# Designing a minibinder against Paracoccaceae acetolactate synthase

How can a helical protein cover a surface that mixes oily rings, charged side chains and exposed backbone? This site on acetolactate synthase from Paracoccaceae is made mostly of strands and loops. Burying its nonpolar groups can pay, while any polar group stripped of water needs a new partner.

Target sequence: MGAAVPVPSGQAVTLQDVIWNVPGPDGMTTRFRFVAPAIAAGVDFDTAEADMIHLCEAFAVPRLTEFGPQSEQVVISLSDRALPFGDSAPDAVQFFESYRIEDGKCLWEMF

Starting minibinder, 94 residues long: SRGALERAVRLFKAEKFDEVAKEIIKILEKLRLDFLLAQHKDLLEVYGQKFDKLYGKAVKSGDKAIAEEVARGYREKMRRFLRFYLREIEKALN

A model of the two together, with the target as the first chain:
């Protein structure tokens, strides 16, 4: 569990871990997994989306160049508690978003 | 598990994507490909939630053009998504 990461909503967000440079359906992908307990209390999707794109641009993108080959995609996840990767925790609240990385910007795509 | 892969590929060619997604889960579980399984299940939820939200909004607003675009985009995303896992399973079997 990492240090607190500031986000636009002000909710508490900490980094759980990073899954670096894994081939995925949209190319080479790095996944940043965060814990945000407040989403269990009903943080809405628009608020979570604003926080996730901020995490992508301010946290993830700067770190992509530090740790090896550049991924073309970043996945940001928020969960209400730390979860093992692959855990089917149906009672956990989670938000996911995938971004294509272009010129240091995180581009949301419909699909 | 070669037979299960061949069945999933036939379903994929028939564009029965919901069935393909379920078959892929079974195959990944049997082969103990835990990371791919977790990734597949997570992304299925992400894409499904996004589709439900966007399509539902478009339908409620009566915007048929947007609803059709969402459905087309979802179908194309699912095609690429499922093809990736079929390829990964094929690699694991070879």
């Amino acid at each position: 569990m990492g240090a607190a990461v500031p986000v636009p909503s002000g909710q508490a967000v900490t980094l759980q871990d990073v899954i670096w440079n894994v081939p995925g359906p949209d190319g080479m992908t790095t996944r940043f997994r965060f814990v945000a307990p407040a989403i269990a209390a009903g943080v809405d999707f628009d608020t979570a989306e604003a926080d996730m794109i901020h995490l992508c641009e301010a946290f993830a993108v700067p770190r992509l160049t530090e740790f090896g080959p550049q991924s073309e995609q970043v996945v940001i996840s928020l969960s209400d508690r730390a979860l093992p990767f692959g855990d089917s925790a149906p009672d956990a609240v989670q938000f996911f978003e995938s971004y294509r990385i272009e010129d240091g910007k995180c581009l949301w795509e419909m699909f | 598990s070669r037979g299960a892969l061949e069945r999933a590929v036939r379903l994929f060619k028939a564009e029965k994507f919901d069935e393909v997604a379920k078959e892929i889960i079974k195959i990944l579980e049997k082969l103990r490909l835990d990371f791919l399984l977790a990734q597949h299940k997570d992304l299925l939820e992400v894409y499904g939630q996004k589709f439900d939200k966007l399509y539902g909004k478009a339908v409620k607003s009566g915007d048929k053009a947007i609803a059709e675009e969402v459905a087309r985009g979802y179908r194309e995303k699912m095609r690429r998504f499922l093809r990736f896992y079929l390829r990964e399973i094929e690699k694991a079997l070879n």

All structures and outcomes here come from computation, with nothing measured by experiment. Each trial edits the working design, the best binder up to that point, and is compared with it. Edited positions always belong to the binder.

1. What does Y to G at position 74 do? The ranking is about the same, so the starting design stays. The tyrosine, on helix 4, rests against target F111, which glycine hardly reaches. Binder K50 also loses F111 but gains a hydrogen bond to target S98, which may compensate.

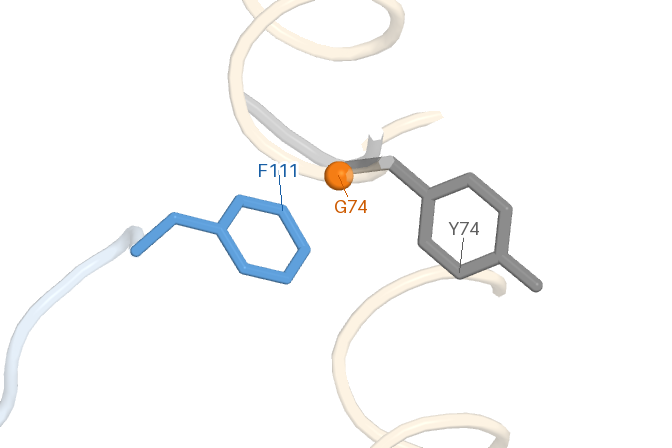
Y to G at position 74 beside target F111, with the old side chain gray, the new one orange and the target's residues blue. Here and below, any dashes link polar atoms that lie close in one sampled model; the text follows the consensus of the predictions, so the two can differ.

2. What follows from K to R at position 53 with F to I at position 84? Predicted binding is far stronger, and both edits enter the working design. On helix 3, arginine keeps lysine's contact with target F45 and adds a salt bridge to target E97. On helix 4, phenylalanine spanned target P23, G24 and P25, whereas isoleucine meets only P23. The new charge pair plausibly helps, but this trial cannot divide the credit.

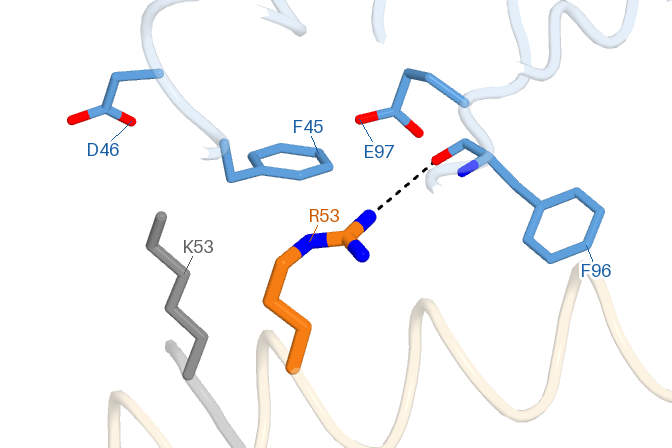
K to R at position 53, with target F45, D46, F96 and E97.

3. What about I to F at position 84 alone? The design ranks lower, and isoleucine stays. The ring regains target G24 and P25, while binder Q39 and L43 lose touch with target V22. Covering more of the loop is no advantage in this setting, perhaps because it shifts the neighboring packing.

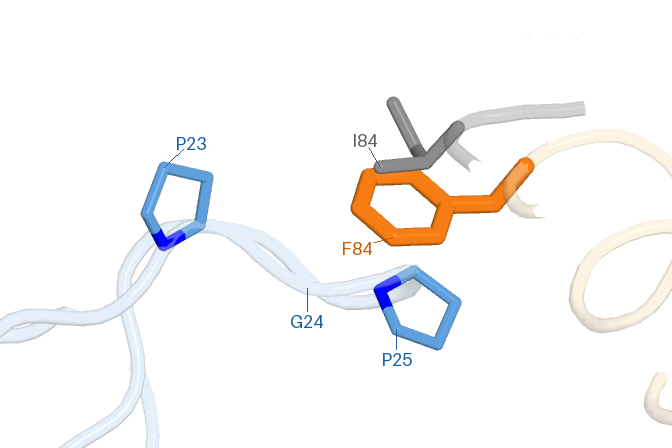
I to F at position 84, with target P23, G24 and P25.

4. What if I to F at position 84 comes with E to Q at position 45 and F to I at position 81? The modelled interface improves, and all three edits are carried forward. Binder residue 45 still touches target F96, residue 81 still touches target P25, and F84 again spans the loop. Since F84 alone ranked lower, one or both companions appear responsible. Glutamine removes a negative charge facing an acidic target, and the smaller I81 might leave the ring more room.

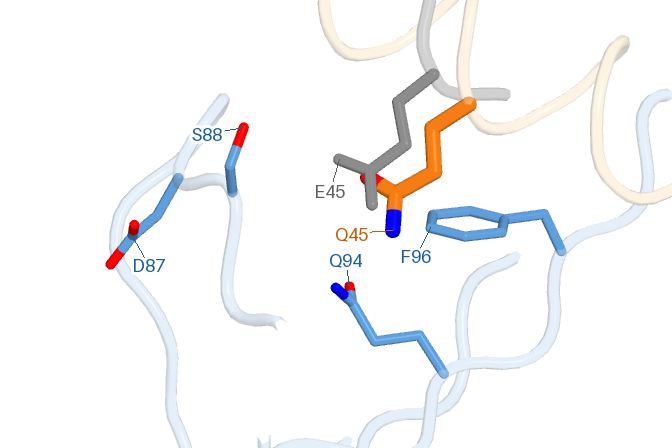
E to Q at position 45, with target D87, S88, Q94 and F96.

5. How do V to L at position 70, I to V at position 81 and F to L at position 84 fare? Predicted binding is weaker, and none is kept. Positions 70 and 81 retain their partners, but leucine at 84 loses target P25. Hydrogen bonds from binder Q39 to the target P23 backbone and from binder Y47 to target S98 also disappear. Shrinking two side chains over the same loop may loosen the fit.

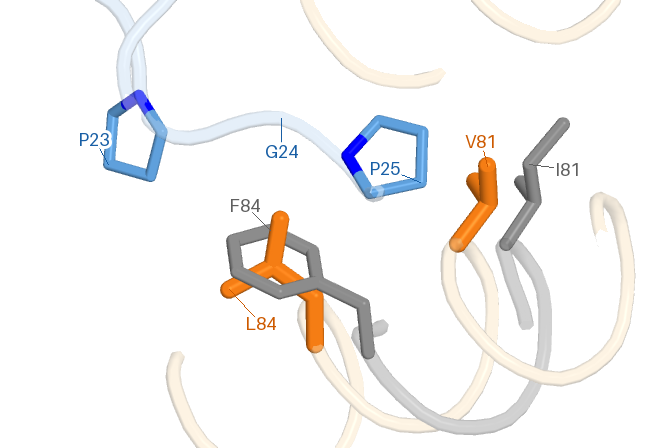
F to L at position 84 and I to V at position 81, with target P23, G24 and P25.

6. What is the effect of L to D at position 43? It is expected to enhance affinity and joins the working design. Leucine lay against target P25; aspartate instead forms a salt bridge with target R31, which binder D42 already engages. Binder Q45 also gains a hydrogen bond to target Q94. A second carboxylate beside the arginine seems worth more than the nonpolar contact it replaces.

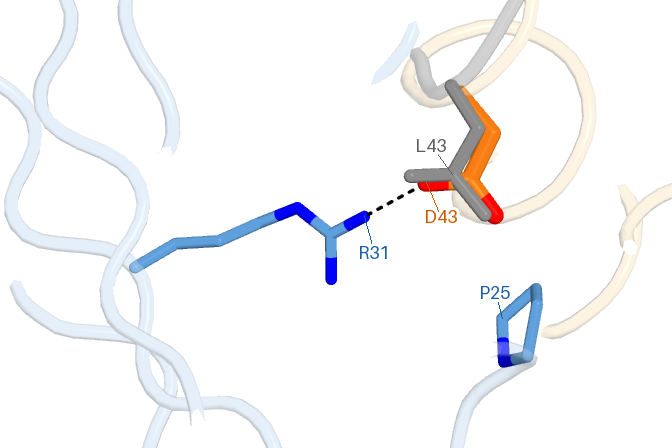
L to D at position 43, with target P25 and R31.

7. What comes of A to K at position 38 with D to E at position 42? The ranking holds level, and neither is adopted. Lysine keeps alanine's contact with target F85 and reaches G86. Glutamate preserves the bridge to target R31 and reaches F96. Losses nearby, including binder K41 against target G86, may cancel these gains.

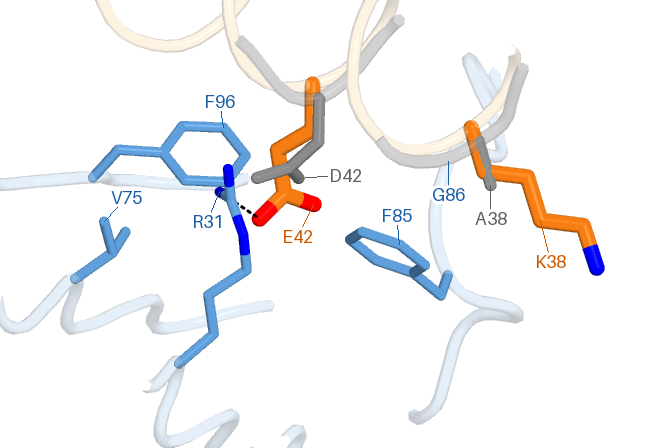
D to E at position 42 and A to K at position 38, with target R31, F85, G86 and F96.

8. What happens with D to I at position 43, K to R at position 50 and Y to L at position 85? The modelled interface deteriorates sharply, so the working design stands. Isoleucine trades the bridge to target R31 for contact with P25, undoing the chemistry of trial 6, a likely part of the cost. Arginine keeps the bridge to target E97 and adds a bond to the S98 backbone, but packs less against M110. Binder residue 85 loses its faint contact with target P25. No edit is isolated here.

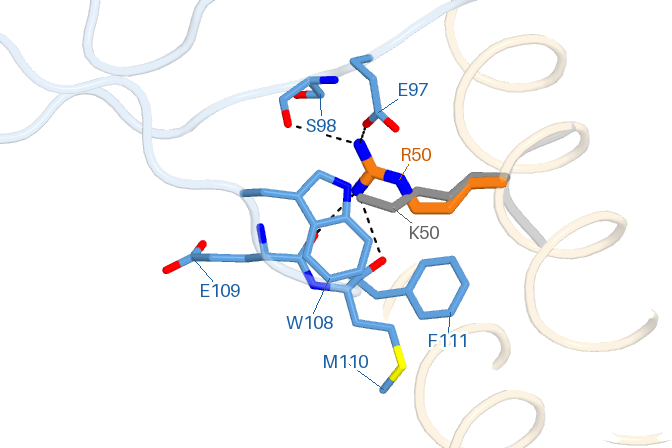
K to R at position 50, with target E97, S98 and W108 through F111.

9. Does E to A at position 69 matter? Predicted binding is essentially unchanged, and glutamate stays. It lies along target M110, which alanine only grazes, so this contact probably contributes little.

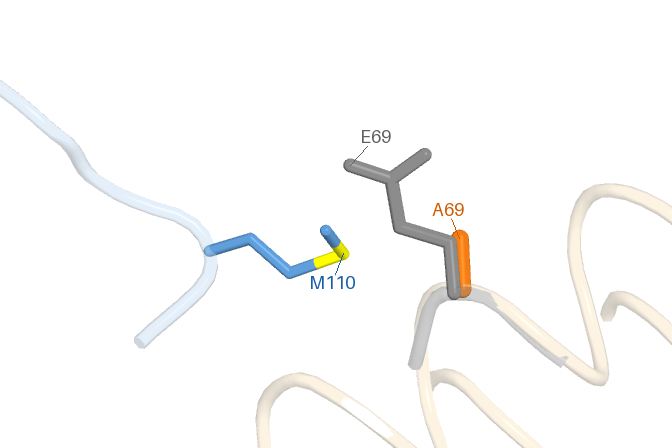
E to A at position 69, with target M110.

10. Where do Q to I at position 49 and Y to M at position 74 lead? They are expected to reduce affinity and are dropped. Glutamine hydrogen bonds to the backbone of target Q94 and F96; isoleucine still touches F96 but cannot make those bonds. Methionine retains target F111, while binder Y47 loses target S98 and F111. Because position 74 tolerated even glycine earlier, the missing amide is the likelier cause.

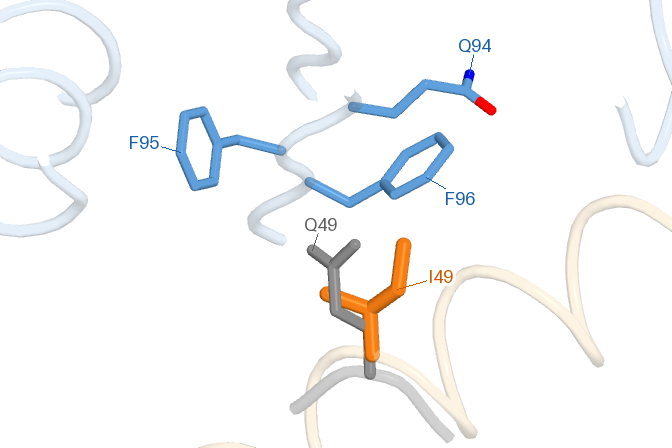
Q to I at position 49, with target Q94, F95 and F96.

11. How does D to E at position 42 combine with Q to R at position 45? The pair ranks about level and is not retained. Residue 42 exchanges its bridge to target R31 for a bond to the G86 backbone. Residue 45 exchanges its bond to target Q94 for bonds to the G86 and D87 backbone. One set of polar partners apparently substitutes for another.

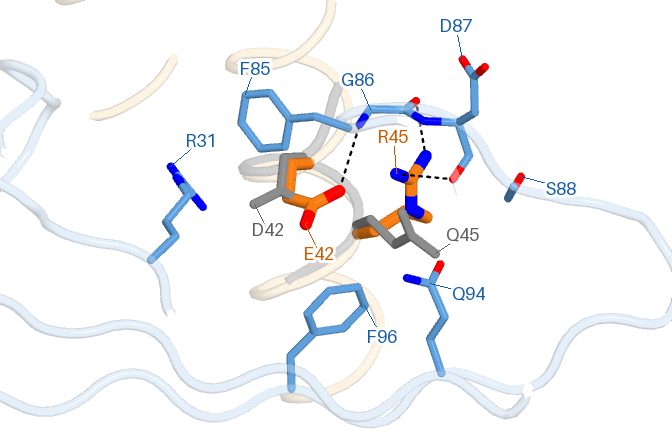
Q to R at position 45 and D to E at position 42, with target R31, G86, D87 and Q94.

12. What does V to Y at position 70 bring? The modelled interface is neither better nor worse, and valine remains. Valine touches target M110 and F111, tyrosine only M110. Binder F51 and L54 pick up F111, possibly making up the difference.

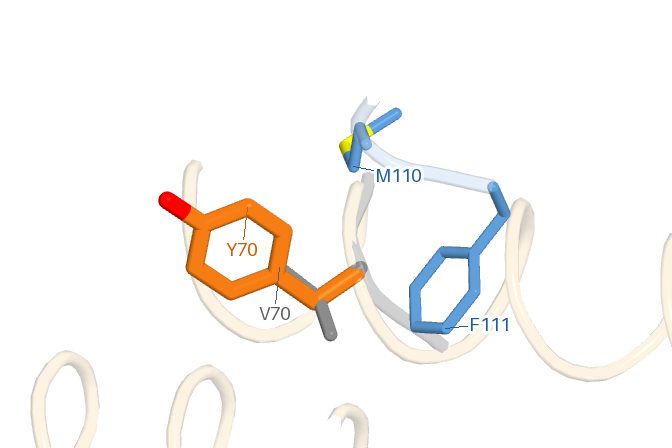
V to Y at position 70, with target M110 and F111.

13. How does the design respond to Q to S at position 39? Its rank hardly moves, so glutamine stays. Serine keeps contact with target F85 but loses the hydrogen bond to the P23 backbone, suggesting that this bond is dispensable.

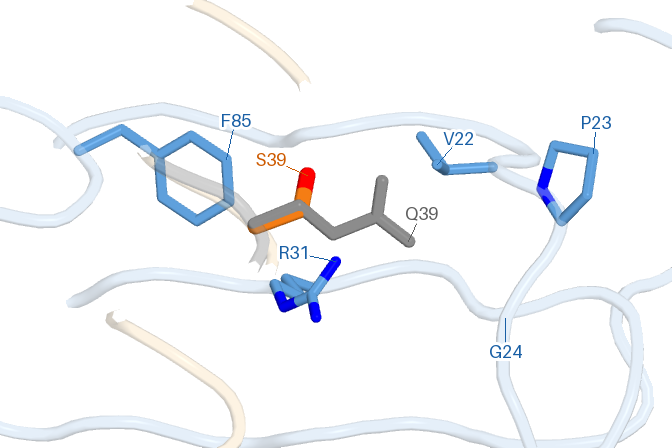
Q to S at position 39, with target V22, P23, G24, R31 and F85.

14. And V to A at position 70? Expected affinity is much the same, and the edit is set aside. Alanine scarcely reaches valine's partners, target M110 and F111, and binder F51 and L54 again meet F111. Side-chain size seems to matter little here.

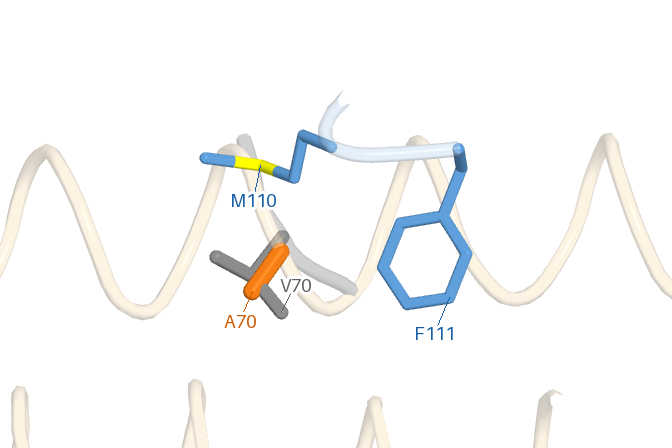
V to A at position 70, with target M110 and F111.

15. What results from Q to E at position 49 with F to S at position 51? Predicted binding holds steady, and neither is kept. Glutamate stays against target F96 but loses glutamine's backbone bonds, while serine contacts target F111, which phenylalanine only brushed. Those bonds alone therefore may not explain trial 10. Position 49 may simply suit a polar residue, or the serine may compensate.

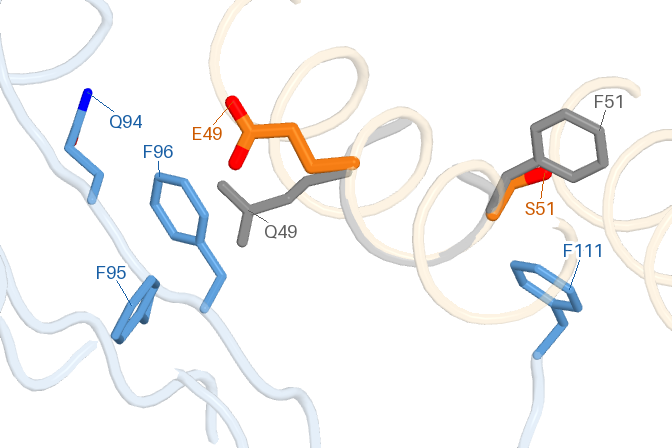
Q to E at position 49 and F to S at position 51, with target Q94, F95, F96 and F111.

16. What changes with Y to F at position 74? The ranking stays about where it was, and tyrosine remains. Either ring sits against target F111, so the hydroxyl appears unnecessary.

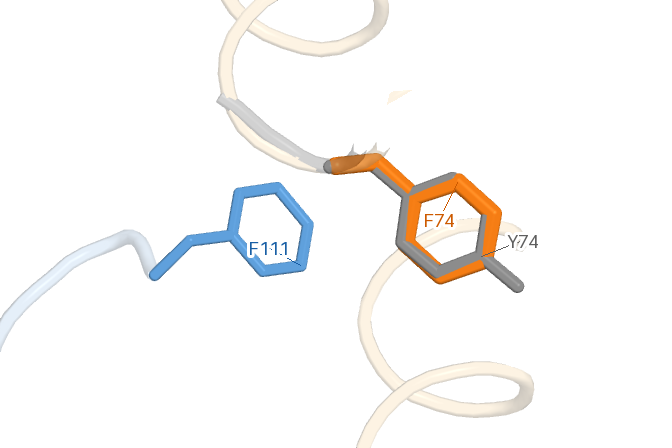
Y to F at position 74, with target F111.

17. How does V to M at position 46 compare? It ranks alongside the working design without replacing it. Methionine extends beyond valine's partner, target F96, to V75 and S98. Binder Y47 and Q49 lose hydrogen bonds to target S98 and F96, respectively, which may offset the extra packing.

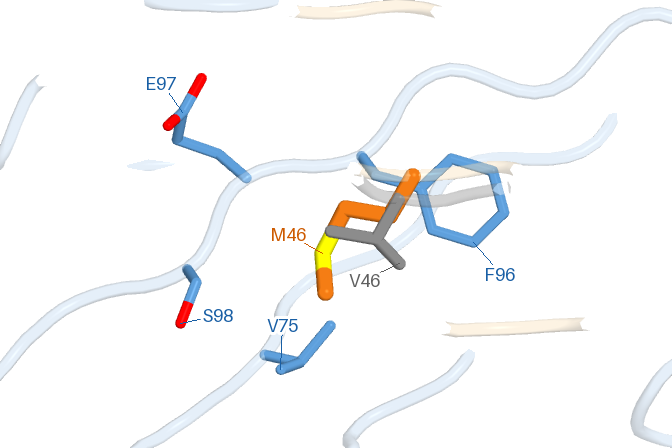
V to M at position 46, with target V75, F96, E97 and S98.

18. What do D to T at position 42, R to Y at position 53 and I to R at position 81 do together? Predicted binding is weaker, and all are discarded. Threonine gives up the salt bridge to target R31 for a bond to the G86 backbone. Tyrosine keeps target F45 but swaps the E97 bridge for a hydrogen bond to target D46. Arginine, like isoleucine, touches target P25. The lost charge pairs are a plausible cause, though the edits cannot be separated.

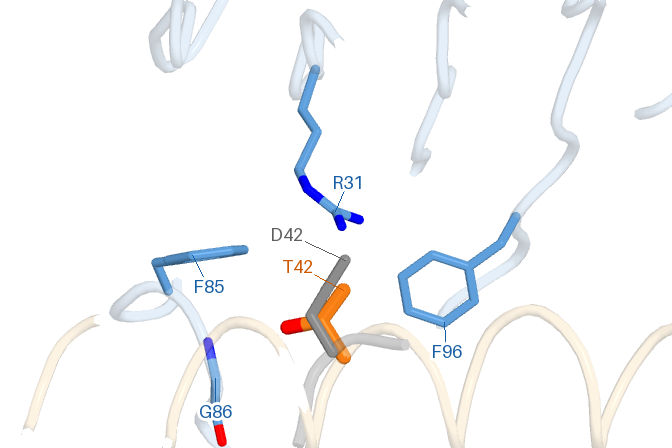
D to T at position 42, with target R31, F85, G86 and F96.

The best design overall is the one from trial 6. It ranks far above the start, and its interface is predicted with confidence. It carries L to D at position 43, E to Q at position 45, K to R at position 53 and F to I at position 81.

Final sequence: SRGALERAVRLFKAEKFDEVAKEIIKILEKLRLDFLLAQHKDDLQVYGQKFDRLYGKAVKSGDKAIAEEVARGYREKMRRILRFYLREIEKALN

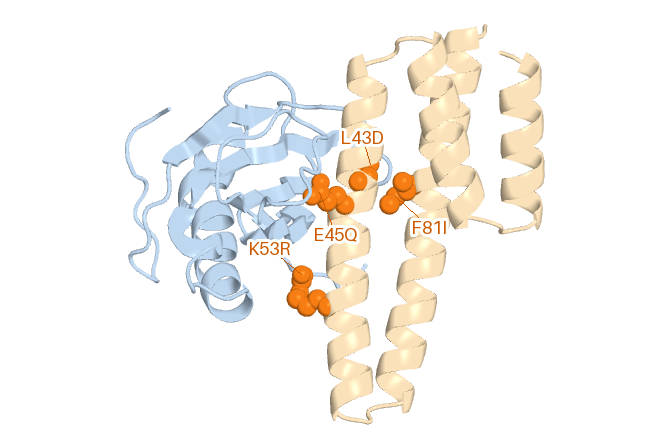
The final complex, with the target pale blue, the binder pale orange and side chains that differ from the start as orange spheres.

The predictions favor a helix 3 that matches the target's charges: acidic residues at binder positions 42 and 43 for target R31, and basic ones at 50 and 53 for target E97. Of these, only D43 is supported by a single edit. Between them, polar side chains at 45 and 49 suit the target strand around Q94 and F96, while binder F35, V46 and Y47 supply nonpolar packing.

On helix 4, the predictions favor hydrophobic cover for target P23 to P25, with one isoleucine and one phenylalanine at positions 81 and 84. Positions 69, 70 and 74 tolerate much smaller residues, as does 39 on helix 3. The changes to avoid, mostly judged from combined edits, are a hydrophobic residue at 43 or 49, shrinking 81 and 84 together, and removing the charges at 42 and 53 together.